Fitting a helical minibinder to the chaperone Skp

How can a small protein cover a helical surface where oily side chains lie among charged and polar ones? It must bury the former without stranding the latter away from water or a partner. That is the problem posed by this site on the outer membrane chaperone Skp (OmpH) from Flavobacteriaceae. All structures and binding outcomes here are computer predictions, and none has been measured.

The target sequence is MKNIILVLVILITGTSLQAQTKVGTIDADFILQQMPEMVKVEEGMKTYNTELQENLQSTVKQYEELIAAYQTNADTFNEEEKQSKEDEIITLENEIKNFRQKASVLMQMRNNELTQPLYLKIDEAMKAIITEQAYTQILNTSANGLAYADEKYDITDAVIKKLGITVKE

The starting binder, of 69 residues, is MKYYSSYYGEFLAFLVQLVFDLVKMRLRYNGEGDISDEEFVEKAYEKAQDYGYDVSYEEVKELYEEYVQ

Predicted complex (target, then binder):
Amino acid sequence: MKNIILVLVILITGTSLQAQTKVGTIDADFILQQMPEMVKVEEGMKTYNTELQENLQSTVKQYEELIAAYQTNADTFNEEEKQSKEDEIITLENEIKNFRQKASVLMQMRNNELTQPLYLKIDEAMKAIITEQAYTQILNTSANGLAYADEKYDITDAVIKKLGITVKE
Amino acid sequence: MKYYSSYYGEFLAFLVQLVFDLVKMRLRYNGEGDISDEEFVEKAYEKAQDYGYDVSYEEVKELYEEYVQ
Repeated sequence: MKNIILVLVILITGTSLQAQTKVGTIDADFILQQMPEMVKVEEGMKTYNTELQENLQSTVKQYEELIAAYQTNADTFNEEEKQSKEDEIITLENEIKNFRQKASVLMQMRNNELTQPLYLKIDEAMKAIITEQAYTQILNTSANGLAYADEKYDITDAVIKKLGITVKE
Repeated sequence: MKYYSSYYGEFLAFLVQLVFDLVKMRLRYNGEGDISDEEFVEKAYEKAQDYGYDVSYEEVKELYEEYVQ
């Protein structure tokens, strides 16, 4: 009876000594915001926003010129000419109406283009920490879906240190 | 879009001010005379809503007060 109990305890403890999954978390967006390269990203986004606004202002200027031309010549237009001018005005109004959605997509694409190299640097630093500390999985807390994560396994600060950056207060 | 929120807000304010220009130009095109500030803000708000801009009436009114002098 003692020998059976001892063998059962050894089997239970032996199985608990197997290699284990080690899951950590990272806040990649927080790290990104701390990177000094973000100054260039912000400058690039400001420049692109200005370019988009200038493009829209050019369209509004064309619209203003059409309205002024119509008012100058309204008494001389036949019905076909009036309809042609109205169609031109509606076309520009629709271009202005649709510009917000187009600009939103373009700004998102530009931001992704400018930040992608920085995320690659974060990924490289994260891979070094994974190897050094034997993590099997890292979950990005910047993404939705995490209800709980133990701060003990939060590698955000270790990755910041690996990147050689200083966190602002 | 949490990183883009400051650019979005600035761009949206710019779009609303262009709506004021569009309302003025369309009134002139239609041969309509000057209208009250309140009626103007109502027309601009309706156009902003038609355009899908995420702005309140009060935000349009505040931007209009900046737009006029």

Each round mutates the incumbent, the best binder so far, and is compared with it. The binder meets the target mainly through its first helix, helped by the end of its second helix and the following loop.

Does the L22F variant retain less predicted affinity than the incumbent? Yes, it retains less. Leu22, in the first helix, rests against the target's Tyr63 and Ile96. With phenylalanine there, no reliable pose emerges, perhaps because a rigid ring is too bulky for that space.

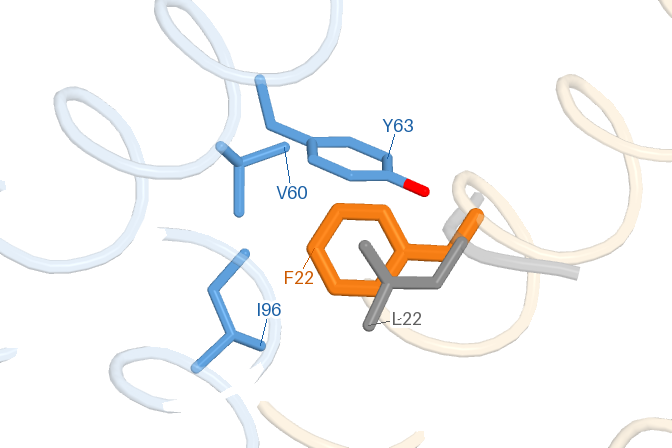
L22F near target Val60, Tyr63 and Ile96, with the old side chain gray, the new one orange and target residues blue. The close-ups each come from a single predicted structure, whose polar contacts are dashed; the text follows the consensus of the predictions, so the two can differ.

Is it correct to say that Y4H+R26Q+R28K+Y51R is predicted to outperform the incumbent? No, it underperforms. In the first helix, Tyr4 touches target Gln108 and Asn111, Arg26 forms salt bridges with target Glu86 and Glu93, and Arg28 hydrogen-bonds to target Gln71. Tyr51, in the second helix, leans on target Lys97, where arginine could bring like charges together. The variant's placement is uncertain, and no single mutation can be blamed.

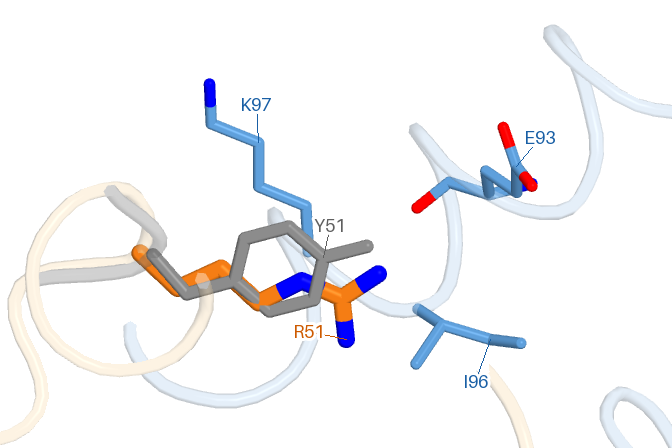
Y51R, overlaid on the earlier pose, near target Glu93, Ile96 and Lys97.

Would R26Y be expected to bind less well than the incumbent? Yes, less well. Neutral tyrosine cannot replace the binder arginine's salt bridges to target Glu86 and Glu93. The model finds no dependable arrangement, which suggests that this acidic patch favors a positive partner.

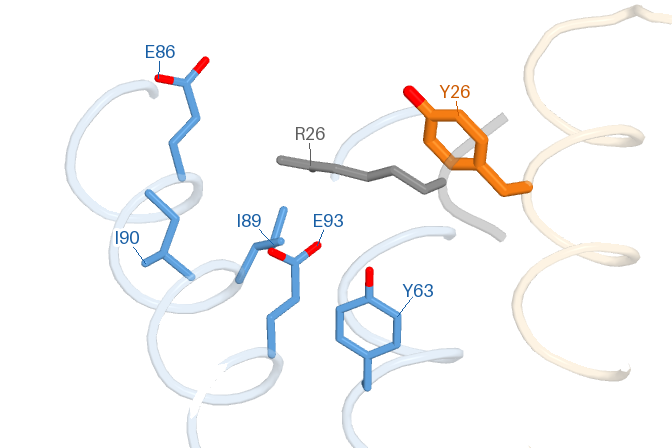
R26Y near target Tyr63, Glu86, Ile89, Ile90 and Glu93.

Does F11I+F14M+D50H+Y51V retain less computed affinity? Yes, and its pose is unresolved. In the first helix, Phe11 covers target Asn49, Gln53, Phe99, Ala103 and Met107, and Phe14 covers target Gln53, Leu56 and Gln57. The binder's Asp50 and Tyr51 engage target Lys97 by charge and by packing. Losing these rings and the salt bridge together plausibly strips away too much.

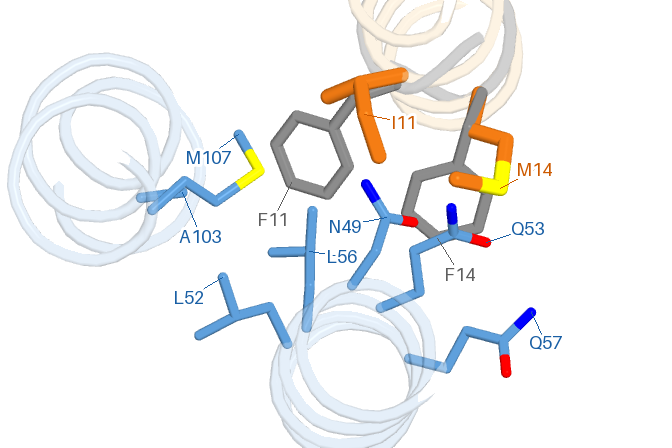
F11I+F14M, overlaid on the earlier pose, near target Gln53, Leu56, Ala103 and Met107.

Is Y8K predicted to outperform the incumbent? No, it underperforms. Tyr8, in the first helix, hydrogen-bonds to target Arg100. Lysine cannot accept such a bond and may repel the arginine, and the variant cannot be placed with confidence.

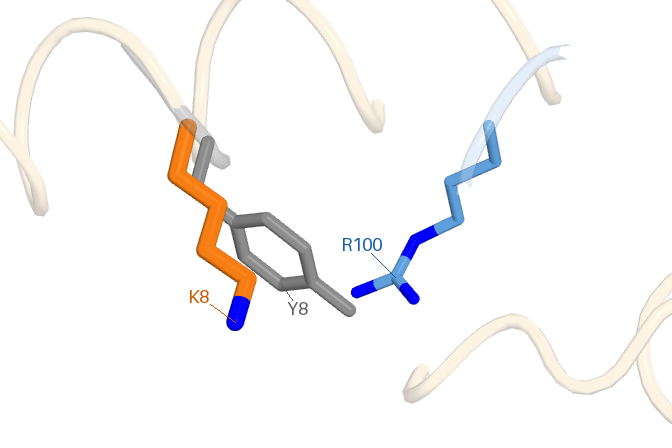
Y8K near target Arg100.

Would L18V be expected to bind less well? No, it would bind far better, and it becomes the incumbent. Leu18, midway along the first helix, lies against target Leu56 and Val60, and so does valine. The contacts therefore do not explain the gain, though a shorter hydrophobic side chain may let the helix settle more comfortably.

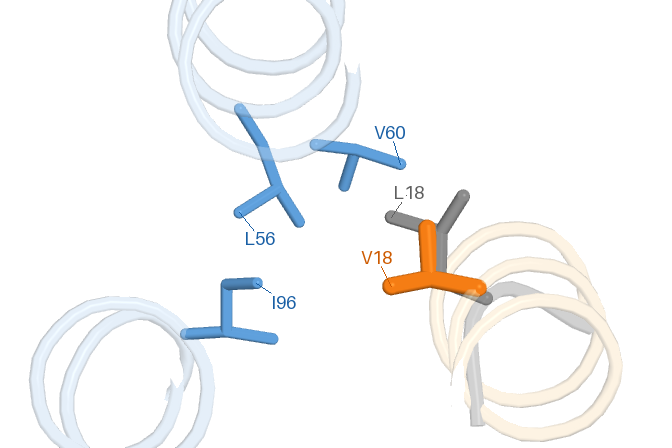
L18V near target Leu56, Val60 and Ile96.

Does F14L+L15M+D21R+D50N retain less predicted affinity than this new incumbent? Yes, far less. The binder loses the Phe14 ring over target Leu56 and the Asp50 charge beside target Lys97. It also changes Leu15, which lies against target Arg100, and Asp21, which only grazes target Val60. Without a trustworthy pose, these effects cannot be separated.

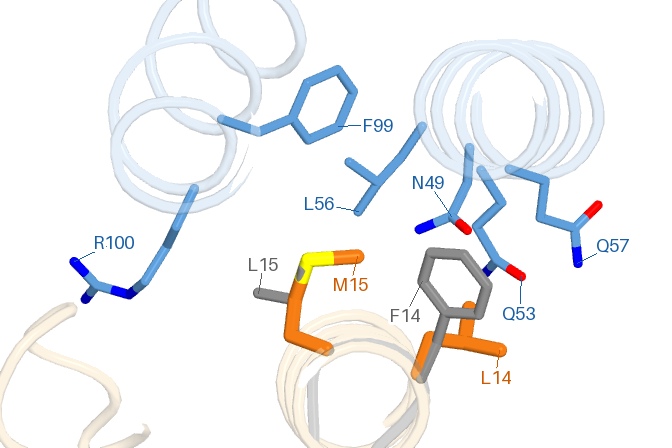
F14L+L15M, overlaid on the earlier pose, near target Gln53, Leu56, Phe99 and Arg100.

Is it correct that M1F+Y7F+F14M+R26K outperforms the incumbent in the model? No, it falls far short, with no settled pose. The binder's terminal Met1 only brushes target Asp29, while Tyr7, in the first helix, touches target Met45 and makes a backbone hydrogen bond with target Asn49. The binder also gives up the Phe14 ring, and Lys26 keeps arginine's charge without its reach. Even conservative substitutions may be costly together.

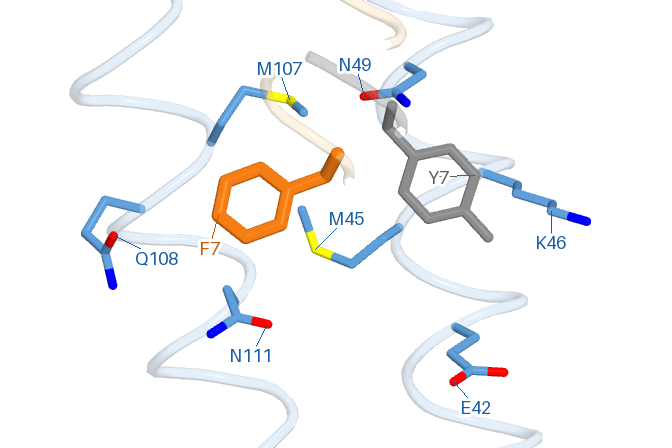
Y7F near target Glu42, Met45, Lys46 and Asn49.

Would Y7M+L22F+R28L+Y51W be expected to bind less well? Yes, far less well. The binder's Tyr7 ring leaves target Met45, Arg28 beside target Gln71 turns hydrophobic, and Tyr51 grows where it meets target Ile96 and Lys97. The arrangement is uncertain. L22F, already unfavorable alone, may contribute.

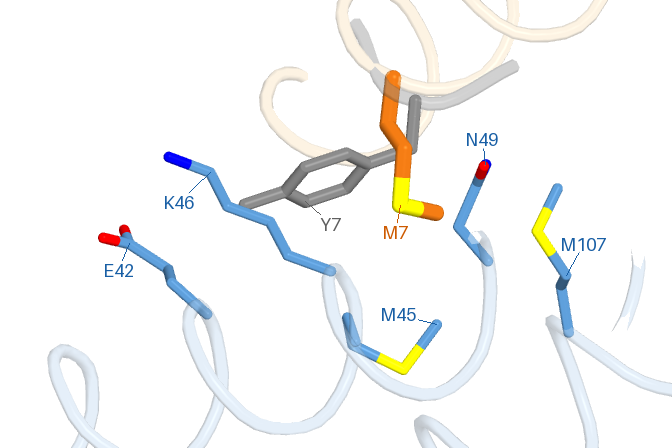
Y7M near target Glu42, Met45, Lys46 and Asn49.

Does S5G+Y7E+Y8D+Y29A retain less computed affinity? Yes, far less, and no convincing pose appears. The binder's Ser5 has no steady partner, but glycine can loosen a helix. Acids replace the binder's rings at target Met45 and near target Arg100. Tyr29, late in the first helix, packs against target Ile67, Tyr70 and Ile89 and hydrogen-bonds to target Glu86, a span alanine cannot match. The individual effects are unknown.

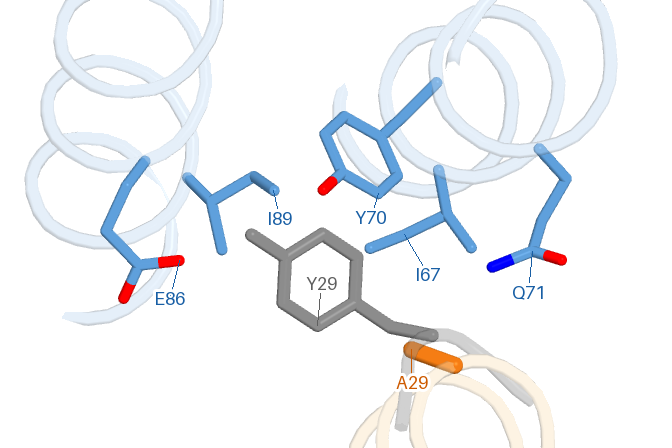
Y29A, overlaid on the earlier pose, near target Ile67, Tyr70, Glu86 and Ile89.

Is Y3H+F11S+F14W+Y53R predicted to outperform the incumbent? No, it does far worse. The binder's Tyr3 lies against target Met38 and Glu42, Phe11 against a patch including target Phe99, and the loop residue Tyr53 against target Arg100. None of their replacements holds a steady contact. The binder takes a different pose, with Trp14 on target Val105, suggesting that the original rings help set its position.

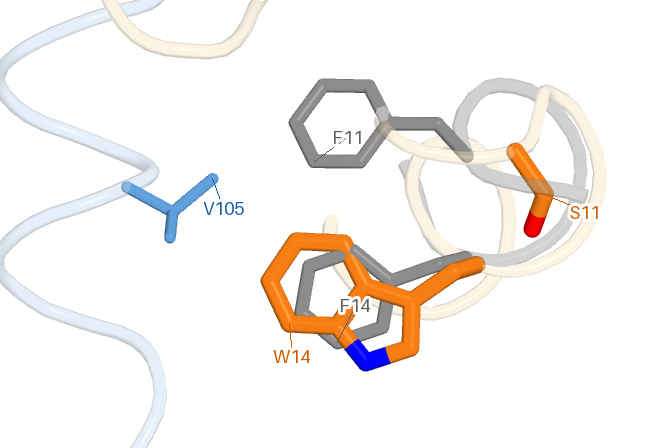
F11S+F14W near target Val105, with the old binder overlaid on the new pose.

Would Y4F+F14W+R28H+Y51K be expected to bind less well? Yes, far less well, and its position is doubtful. The binder's Tyr4 has no steady contact in this incumbent, while Arg28 makes a backbone hydrogen bond with target Gln71. Tryptophan could crowd the place of binder Phe14 on target Leu56, and binder Lys51 could repel target Lys97, but neither is tested alone.

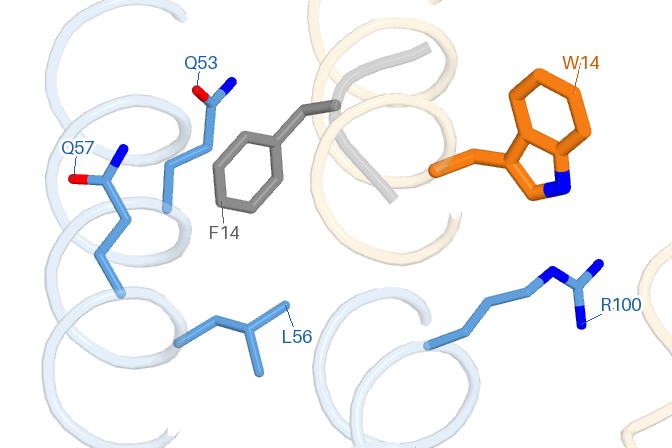
F14W, overlaid on the earlier pose, near target Gln53, Leu56, Gln57 and Arg100.

Does Y3S+Y7M+R26W+Y29F retain less predicted affinity? Yes, far less. The binder loses rings at target Glu42 and Met45, the Arg26 salt bridges, and the Tyr29 hydroxyl beside target Glu86. No firm pose remains. The lost charge is one suspect, given the result for R26Y.

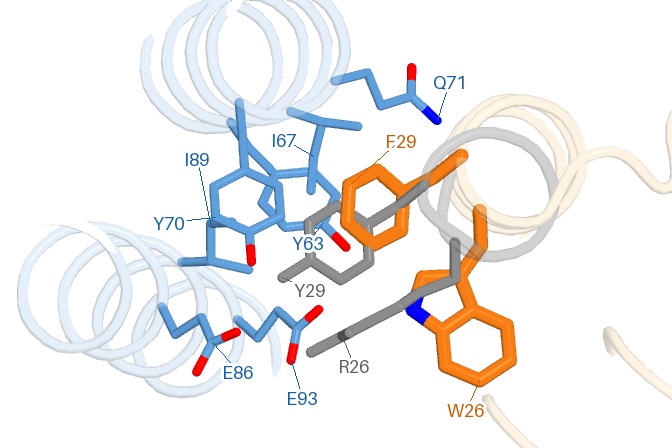
R26W+Y29F near target Tyr63, Ile67, Glu86 and Glu93.

Is it correct that K24R+M25I+Y29A+D50E is predicted to outperform the incumbent? Yes, it does, and all four mutations carry forward. In the first helix, Ile25 keeps methionine's contacts with target Tyr63 and Glu64 and adds Ile67. Ala29 gives up tyrosine's contacts and touches target Gln71, while position 24 still has no steady partner. The binder's Glu50 only skims target Lys97, so that salt bridge goes.

Nearby, binder Arg26 loses target Glu86, keeps Glu93 and gains a hydrogen bond to Tyr63. Binder Val18 leaves target Val60, and binder Tyr7 loses its bond with target Asn49. Isoleucine may fill in for the departed tyrosine at target Ile67, but the credit belongs to the whole set. Evidently, Tyr29 and the Asp50 salt bridge are dispensable in this combination.

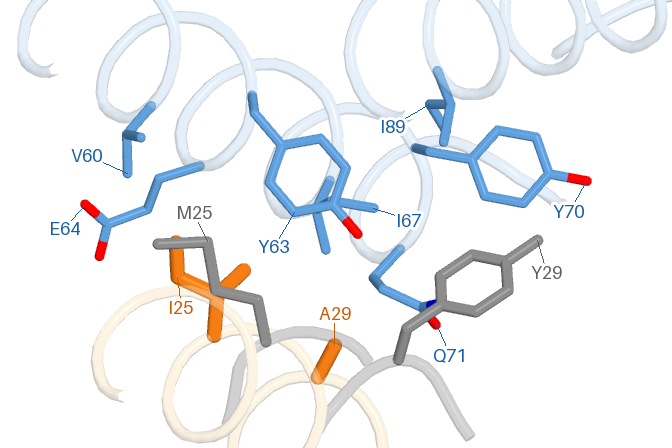
M25I+Y29A near target Tyr63, Glu64, Ile67 and Gln71.

Would V18K be expected to bind less well than this incumbent? Yes, less well. The binder's Val18 touches target Leu56. Lysine also reaches target Val60 and hydrogen-bonds to target Gln57, while binder Phe14 loses Gln57. The added contacts probably fail to repay the cost of a long, charged side chain in a hydrophobic spot.

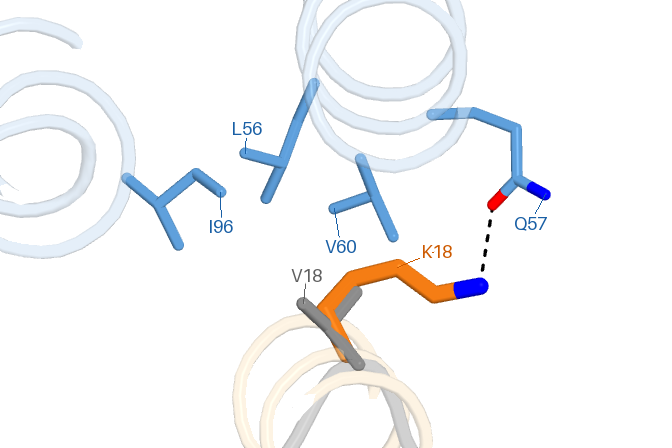
V18K near target Leu56, Gln57, Val60 and Ile96.

Does Y4H+Y8E+V18K+E50N retain less computed affinity? Yes, far less. The binder's Tyr8 hydrogen bond to target Arg100 disappears, as do the light touches of Tyr4 around target Gln108 and Glu50 on target Lys97. The pose shifts, taking binder Lys18 to target Glu93, Tyr7 off target Glu42 and Met45, and Phe14 off target Gln57. The lysine may be drawn toward the acid, though any of the mutations could drive the movement.

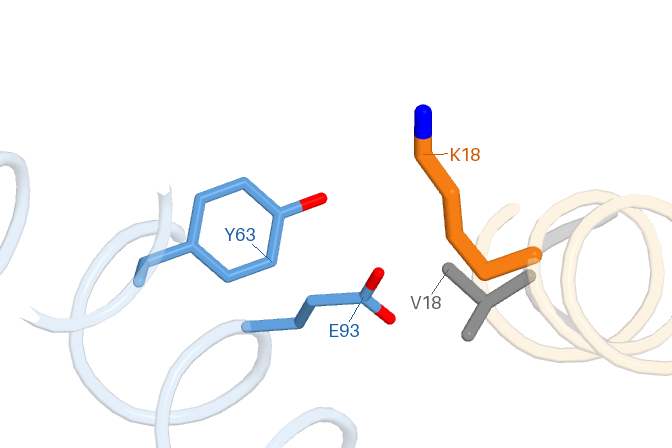
V18K near target Tyr63 and Glu93, with the old binder overlaid on the new pose.

Is F14D predicted to outperform the incumbent? No, it underperforms. The binder's Phe14 spans target Gln53, Leu56 and Gln57, whereas aspartate scarcely reaches Gln53. This isolated mutation suggests that the patch needs nonpolar cover, which a short acid cannot supply.

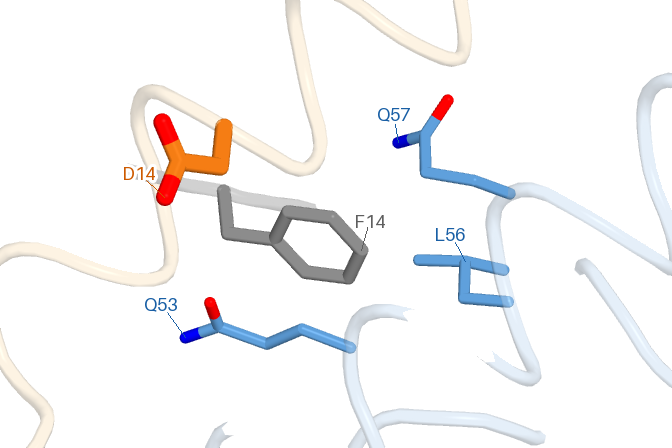
F14D near target Gln53, Leu56 and Gln57.

Would E42R be expected to bind less well? No, about as well, and the incumbent stays. The binder's own Glu42, in the second helix, has no steady target contact, and neither does arginine, which probably explains why reversing the charge matters so little.

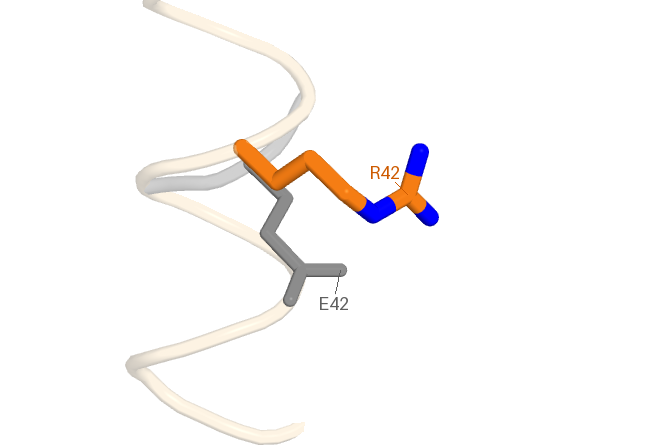
E42R, with no target residue close enough to draw.

Does Y7A+V18A+R26S+A29E retain less predicted affinity? Yes, far less, with no reliable pose. The binder's Tyr7 hydrogen-bonds to the backbone of target Glu42 and lies against target Met45 and Lys46, beyond alanine's reach. Binder Val18 shrinks beside target Leu56, Arg26 can no longer pair with target Glu93, and an acid replaces Ala29 at target Gln71. The combined loss of packing and charge pairing is a plausible cause.

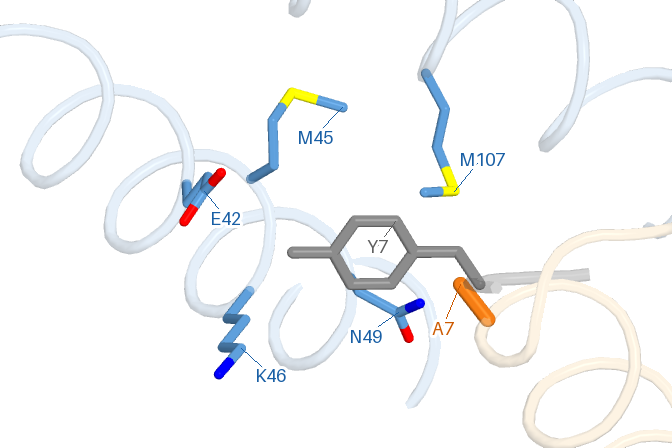
Y7A, overlaid on the earlier pose, near target Glu42, Met45 and Lys46.

The best design overall carries L18V+K24R+M25I+Y29A+D50E. It is predicted to bind far better than the start, with a confidently modelled interface.

Its sequence is MKYYSSYYGEFLAFLVQVVFDLVRIRLRANGEGDISDEEFVEKAYEKAQEYGYDVSYEEVKELYEEYVQ

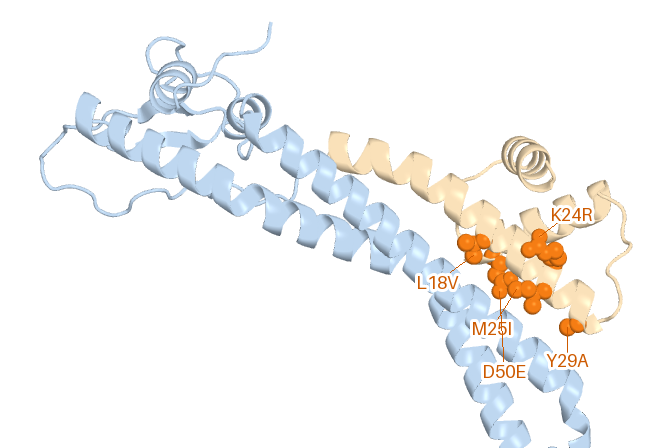
The final complex, with the target pale blue, the binder pale orange and side chains that differ from the start as orange spheres.

For this target, the predictions favor a helix with aromatic side chains early and compact hydrophobic ones further along. Single mutations support binder Tyr8 at target Arg100, Phe14 over target Leu56, Val18 beside that same leucine, Leu22 against target Tyr63 and Ile96, and Arg26 at target Glu93. Combined mutations less directly support binder Tyr3 and Tyr7 around target Glu42 and Met45, Phe11 on target Phe99 and Ala103, and Ile25 with Ala29 by target Ile67 and Gln71. The binder's Leu15, Tyr53 and Gly52 backbone also surround target Arg100, while Tyr51 covers target Ile96 and Lys97.

The predictions disfavor lysine at binder positions 8 and 18, aspartate at 14, phenylalanine at 22, loss of arginine at 26, and replacing several interface rings at once. At position 18, they favor a small, well-fitting hydrophobic side chain over a longer one that reaches more neighbors.